# Reading side chains in a minibinder for peptide deformylase

The target is a Bacteroidota peptide deformylase, an enzyme that removes the formyl group from newly made proteins. The site combines an exposed strand, neighbouring loops and helices, and a mix of hydrophobic and charged side chains.

Target sequence: MIRPIVAYGAPVLRQQTQKVSKETPGLQQLITDMWQTLDNAAGVGLAAPQIGQPLRIFLVDNRDETAHIRQAFINPSILEYSNTLSTEEEGCLSIPGLLAPVTRPDSITIRYQDADFQTQTATFQGMNARIIQHEYDHVEGRLYLDRLSSLNRTLLRHKLQEVSRGKFRPSYPMQFPLRN

Starting binder, 94 residues: LSKKLSLEELAALFAELSARMSPQDRKDLRALMASYARAKDEGFPGDVFKPAPEPPPEDDPGNREWVMRVLDELGDPQEFMETLVEVVRENYGQ

Here is the predicted structure of the unmutated complex.
């Protein structure tokens, strides 16, 4: 089932997330719905908080032909960040109509469970590392906006109110925290 | 800002305000503006992860025209500039 994506301002995007287990009720249906929701939005990543679920799960489908991954990250923990940084433009399915330049480490080592709940530890670089960090922020109650300067965050305040009110309606279903 | 300004007047105001900012804040502001303008051009850019656009150098002869183009692409350049005036006043006007 395609689930509505919650917009900037929804409290669940700032909520502490909970770990899951194989016994978590409805987990397989949730992961299936997250994949369908991501694919319908033509996105490259989706975290459970973005569909109203405060759980430590995100998906990545980096549609890049050279470094393609398509996998779930369950109960993730980033263990190491590179000292080398890069700045790339980021957008978010929860913040339609906005792009911003974001500086992040260009490599990470992450421990997670895959879809079979097998523990994995892997190092990712480049755009995969960036997408994973973007989604990891969501399960930590953070947004890429938190990484902008305070000046730039202030400059965006009116645009972000418009996002919360549903003035920008993408092709995928959304739920907005503020009534227009 | 009590009156509506032309794009040329807004670009002149932008240059005046930018001159009061730290070099880092000017760099951050210009990078944000370039990304913001690109978002409008591309419609809704869902999950986007790509190289950030590079603004022209501040001393480039085309810099003023670039600022005017970006402001024109914002949809409401007056509102953006009113916000920028407030931000500069709060951070540099004391």

Every structure and outcome here comes from prediction, and nothing has been measured. Each variant is built on the best design so far and compared with it, and its edits carry forward only if it ranks higher.

## V to Q at position 48

What happens when a valine in the binder's strand becomes polar? The ranking holds about steady. Q48 loses valine's contact with target L99 but keeps the backbone hydrogen bond to target G91, suggesting that this side-chain contact is dispensable.

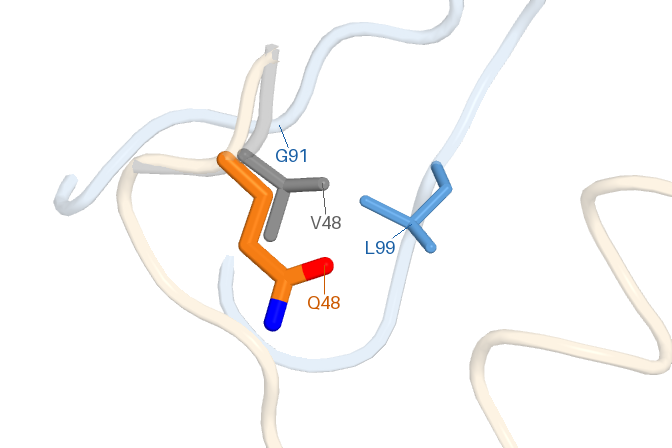
V to Q at position 48, with the old side chain gray, the new one orange, and target G91 and L99 blue. Here and below, any dashes link polar atoms that lie close in one sampled model; the text goes by what most predictions agree on, which may be fewer bonds.

## D to Q at position 47, K to R at position 50

How does the binder fare with a neutral amide in its loop and arginine in its strand? It ranks higher, and both edits carry forward.

D47 sits near target E135, a like charge. Q47 hydrogen-bonds to E135 instead, while preserving the bonds to the backbone of target V44 and G45. R50 retains lysine's backbone bond to target E89 and adds a salt bridge. Both edits plausibly suit this acidic stretch, but their contributions cannot be separated.

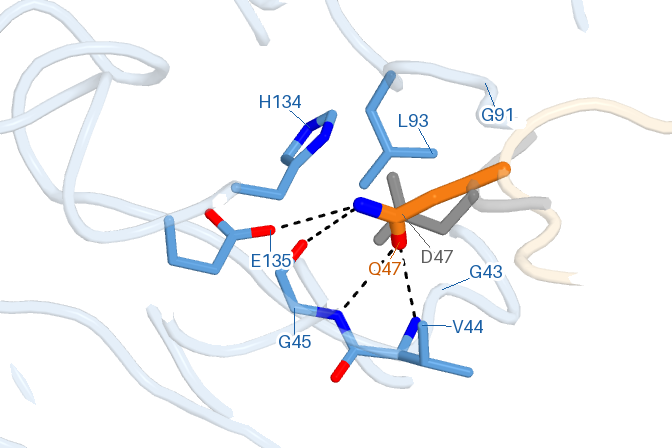
D to Q at position 47, beside target V44, G45, L93 and E135.

## K to R at position 27

Does the same exchange of positive residues matter in the binder's second helix? This variant ranks about the same. Neither side chain makes lasting contact with the target.

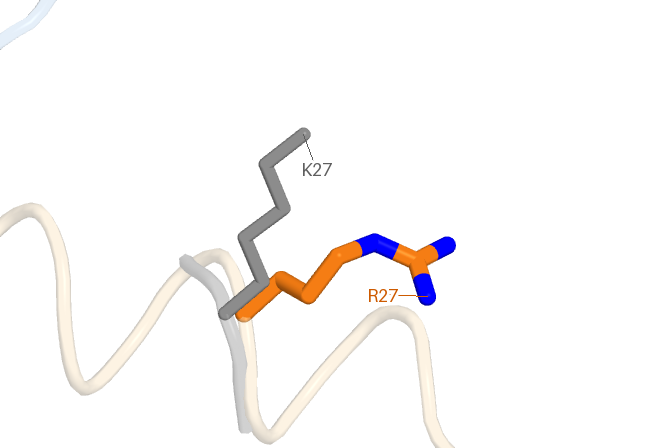
K to R at position 27, with no target residue near enough to draw.

## Q to F at position 47

What if an aromatic ring replaces the loop's amide? The design ranks lower. F47 only grazes target G43 and V44, giving up glutamine's hydrogen bonds. Next door, binder V48 loses its backbone bond to target G91, so the ring appears to unsettle the strand pairing too.

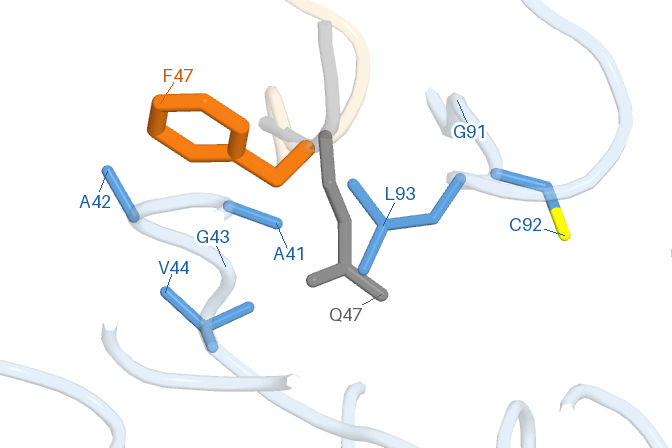
Q to F at position 47, near target G43, V44 and G91.

## V to I at position 48, A to K at position 52

How do larger side chains fare in the strand and the loop after it? Together they rank lower. I48 keeps its bond to target G91 but leaves L99. K52 reaches target T87 and P101 as well as E88, which alanine already touches. These contacts do not clearly explain the drop.

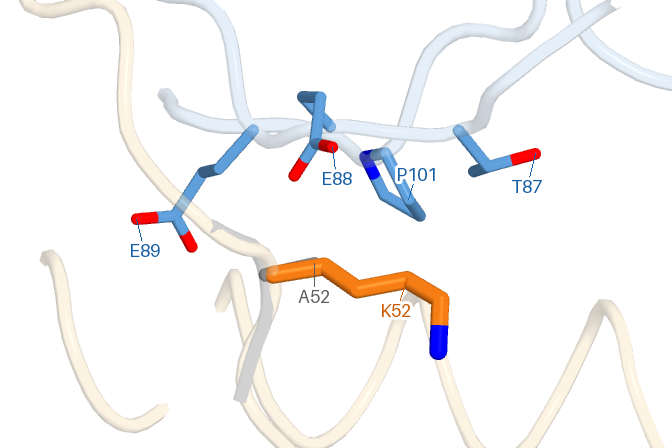
A to K at position 52, with target T87, E88, E89 and P101.

## V to A at position 87

What follows from trimming a side chain on the binder's fourth helix? The variant ranks higher and becomes the best design so far. V87 rests against target L151 and T154, whereas A87 meets T154 and L155. Binder N91 now hydrogen-bonds to target S150 and touches L151. The smaller residue may let the two helices settle together more comfortably.

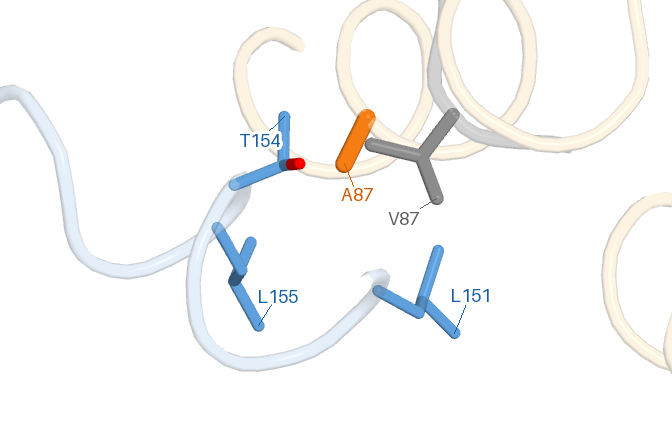
V to A at position 87, facing target L151, T154 and L155.

## Y to L at position 36, T to H at position 83

What if the second helix gives up a ring and the fourth gains one? The pair ranks higher, and both edits stay.

Y36 touches target L98 and hydrogen-bonds to K159, while L36 lies against target L156. At position 83, the contact shifts from target L155 to H158. Pairing leucine with leucine and histidine with histidine may improve the fit, though neither edit is tested alone.

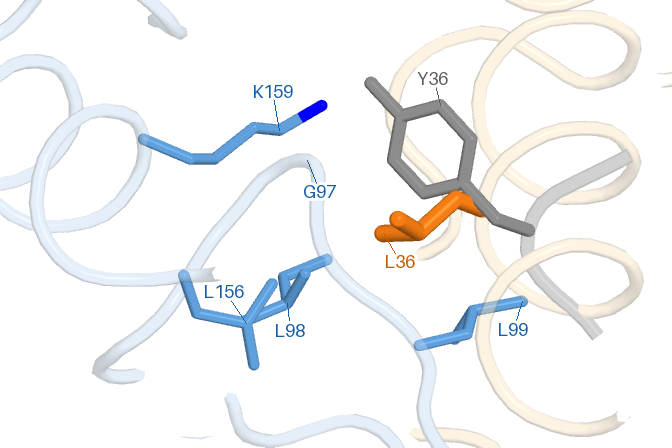
Y to L at position 36, among target L98, L156 and K159.

## L to S at position 32, E to N at position 90

How do those helices respond to smaller, neutral polar residues? The design ranks far lower.

L32 nestles among target A100, N152 and L156. Serine keeps only N152, adding a hydrogen bond there. N90 loses glutamate's salt bridge to target R157 and its contact with T154, and binder M21 and D25 come away from target L151. Lost hydrophobic packing, lost charge pairing or both could be responsible.

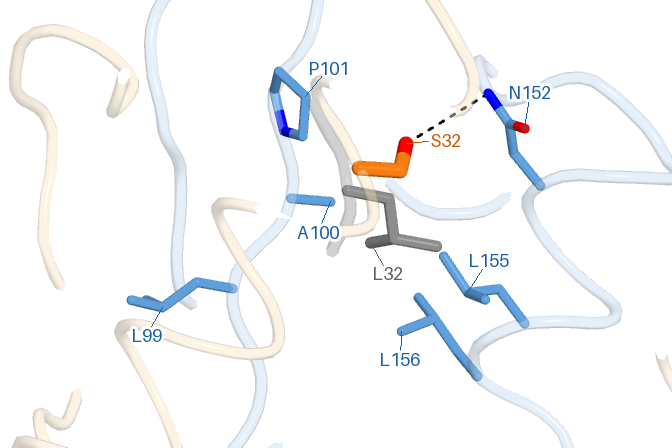
L to S at position 32, with target A100, N152 and L156.

## V to L at position 48, F to L at position 49

Where does a strand with adjacent leucines rank? Lower than the best design so far. L48 loses target L99. L49 still meets target V44, E90, M127, R130 and I131, but no longer reaches H134. Since glutamine at position 48 also loses L99 without a penalty, poorer filling of the pocket at 49 is a reasonable, unproven explanation.

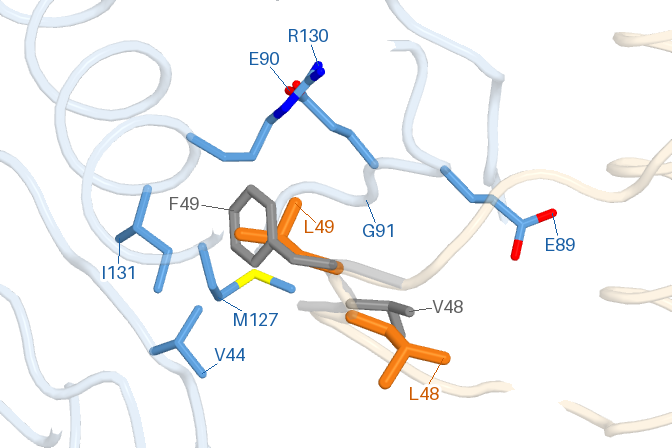
V to L at position 48 and F to L at position 49, near target V44, G91, M127 and I131.

## A to T at position 52

Does threonine just beyond the strand make a difference? The rank is essentially unchanged. T52 adds target T87 and P101 to alanine's contacts with E88 and E89, so touching more of the target need not improve a design.

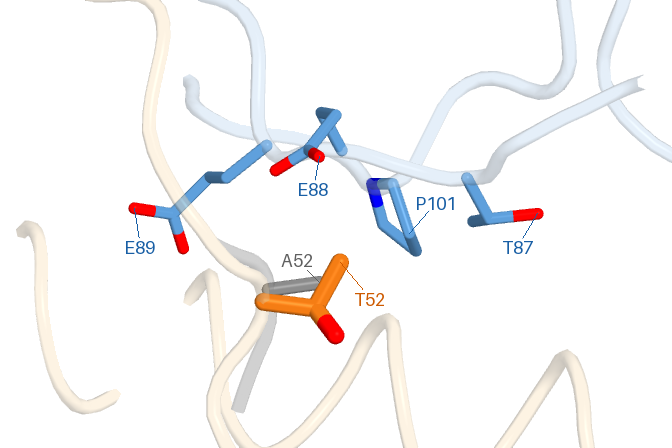
A to T at position 52, beside target T87, E88, E89 and P101.

## M to L at position 81

What about a hydrophobic swap in the fourth helix? It comes out roughly level, consistent with neither residue steadily engaging the target.

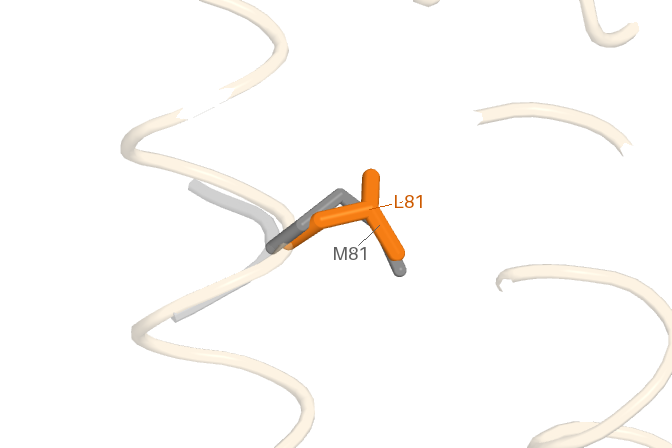
M to L at position 81, with no target residue within drawing distance.

## F to Y at position 49, A to L at position 87

What comes of adding a hydroxyl to the strand's ring and bulk to the fourth helix? This combination ranks far lower.

Y49 keeps phenylalanine's contacts and hydrogen-bonds to target H134. L87 adds target L151 to alanine's contacts, but binder M21 and D25 lose that same residue. Crowding at 87 would fit alanine's advantage over valine, although burying a hydroxyl at 49 could also be costly.

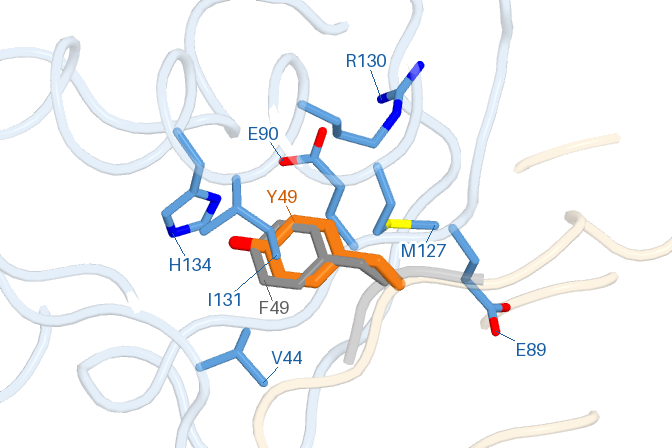
F to Y at position 49, surrounded by target V44, M127, I131 and H134.

## A to L at position 31, L to M at position 32

Do longer hydrophobic residues on the second helix shift the ranking? Not appreciably. L31 touches target P101, as alanine does. M32 keeps leucine's partners and adds target P101 and L148, suggesting that this patch accepts more than one nonpolar shape.

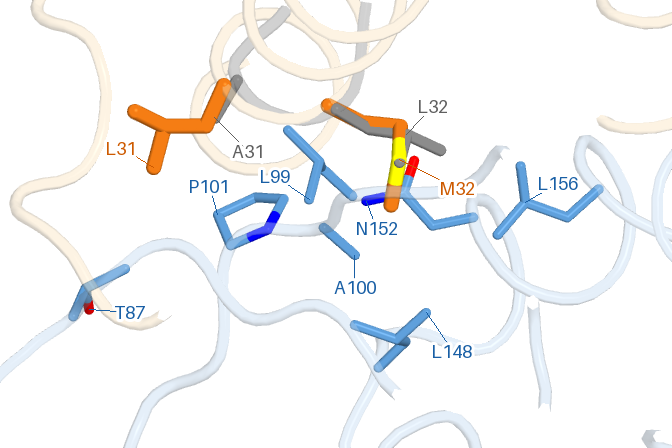
A to L at position 31 and L to M at position 32, with target A100, P101, L148 and L156.

## F to N at position 44, R to K at position 69

What if a loop phenylalanine turns polar while the third helix swaps positive residues? The variant ranks about the same. Position 44 trades target F168 for G97, and position 69 has no stable contact either way. The ring seems inessential.

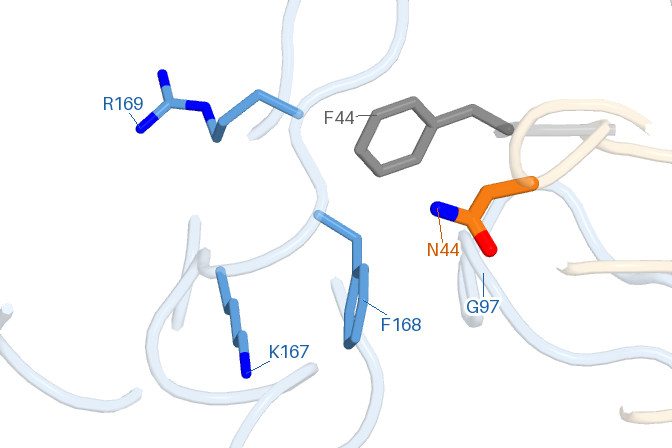
F to N at position 44, near target G97 and F168.

## E to D at position 86, V to A at position 88

How does shortening these fourth-helix side chains play out? The rank hardly moves. D86 loses glutamate's salt bridge to target R157 and hydrogen bond to H158, so those interactions may contribute little. Both residues at position 88 merely brush target L151.

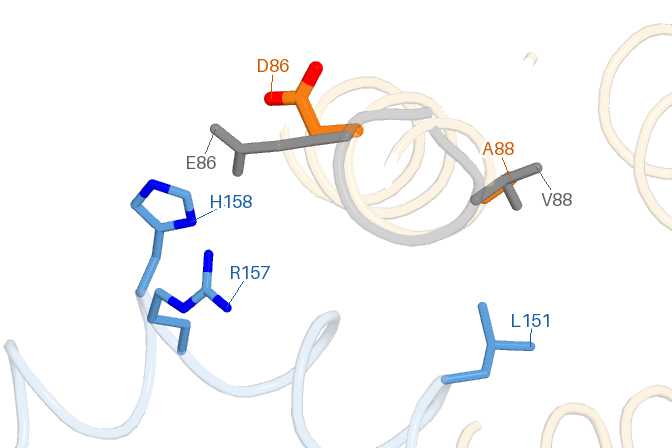
E to D at position 86 and V to A at position 88, with target L151, R157 and H158.

## Q to N at position 47

Does the length of the loop's amide matter? The two designs rank about equally. N47 keeps the hydrogen bonds to the backbone of target V44 and G45 but loses the one to E135. Satisfying that backbone without bringing a negative charge may count for more than bonding to E135 itself.

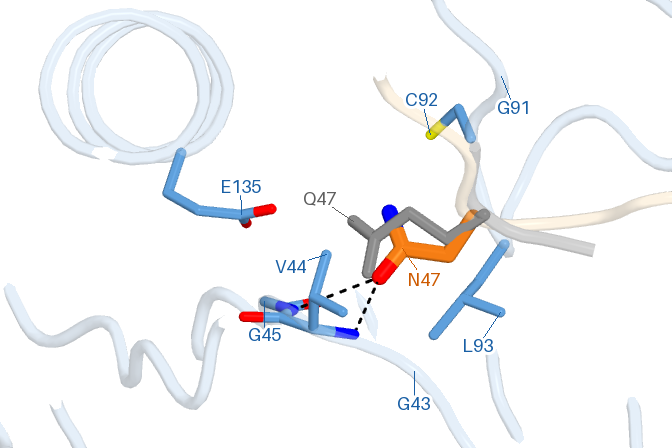
Q to N at position 47, beside target V44, G45, L93 and E135.

## The final design and what the target favors

The best design overall ranks far higher than the start and has a confidently predicted interface. It carries Y to L at position 36, D to Q at position 47, K to R at position 50, T to H at position 83 and V to A at position 87.

Final sequence: LSKKLSLEELAALFAELSARMSPQDRKDLRALMASLARAKDEGFPGQVFRPAPEPPPEDDPGNREWVMRVLDELGDPQEFMEHLVEAVRENYGQ

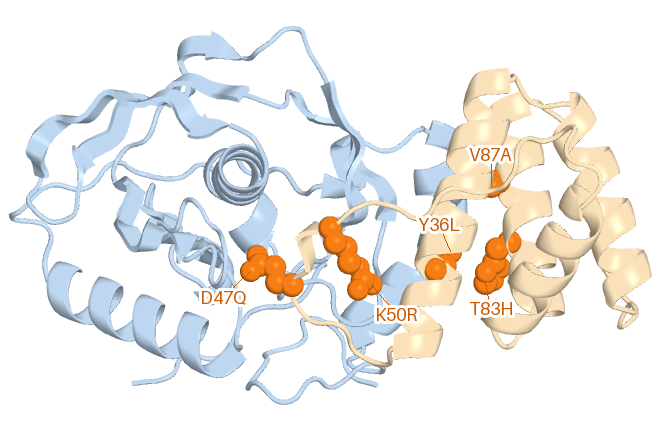
The final complex, with the target pale blue, the binder pale orange and side chains that differ from the start as orange spheres.

The predictions favor a binder strand paired with the backbone of target E89 and G91, preceded by a neutral amide, Q or N, at position 47. Binder F49 fills the largely hydrophobic pocket beside it, and binder R38 and R50 complement the charge of target E89.

On the binder's helices, they favor L or M at position 32, L36 together with H83, and a small residue at 87 against target T154 and L155. Binder E90 is worth keeping opposite target R157, although its role is not isolated. Binder positions 27, 31, 44, 69, 81, 86 and 88 tolerate the edits tried.

The clearest thing to avoid is phenylalanine at position 47. Evidence from paired edits also argues against an acid there, serine at 32 with asparagine at 90, isoleucine at 48 with lysine at 52, replacing F49, and adding bulk at 87.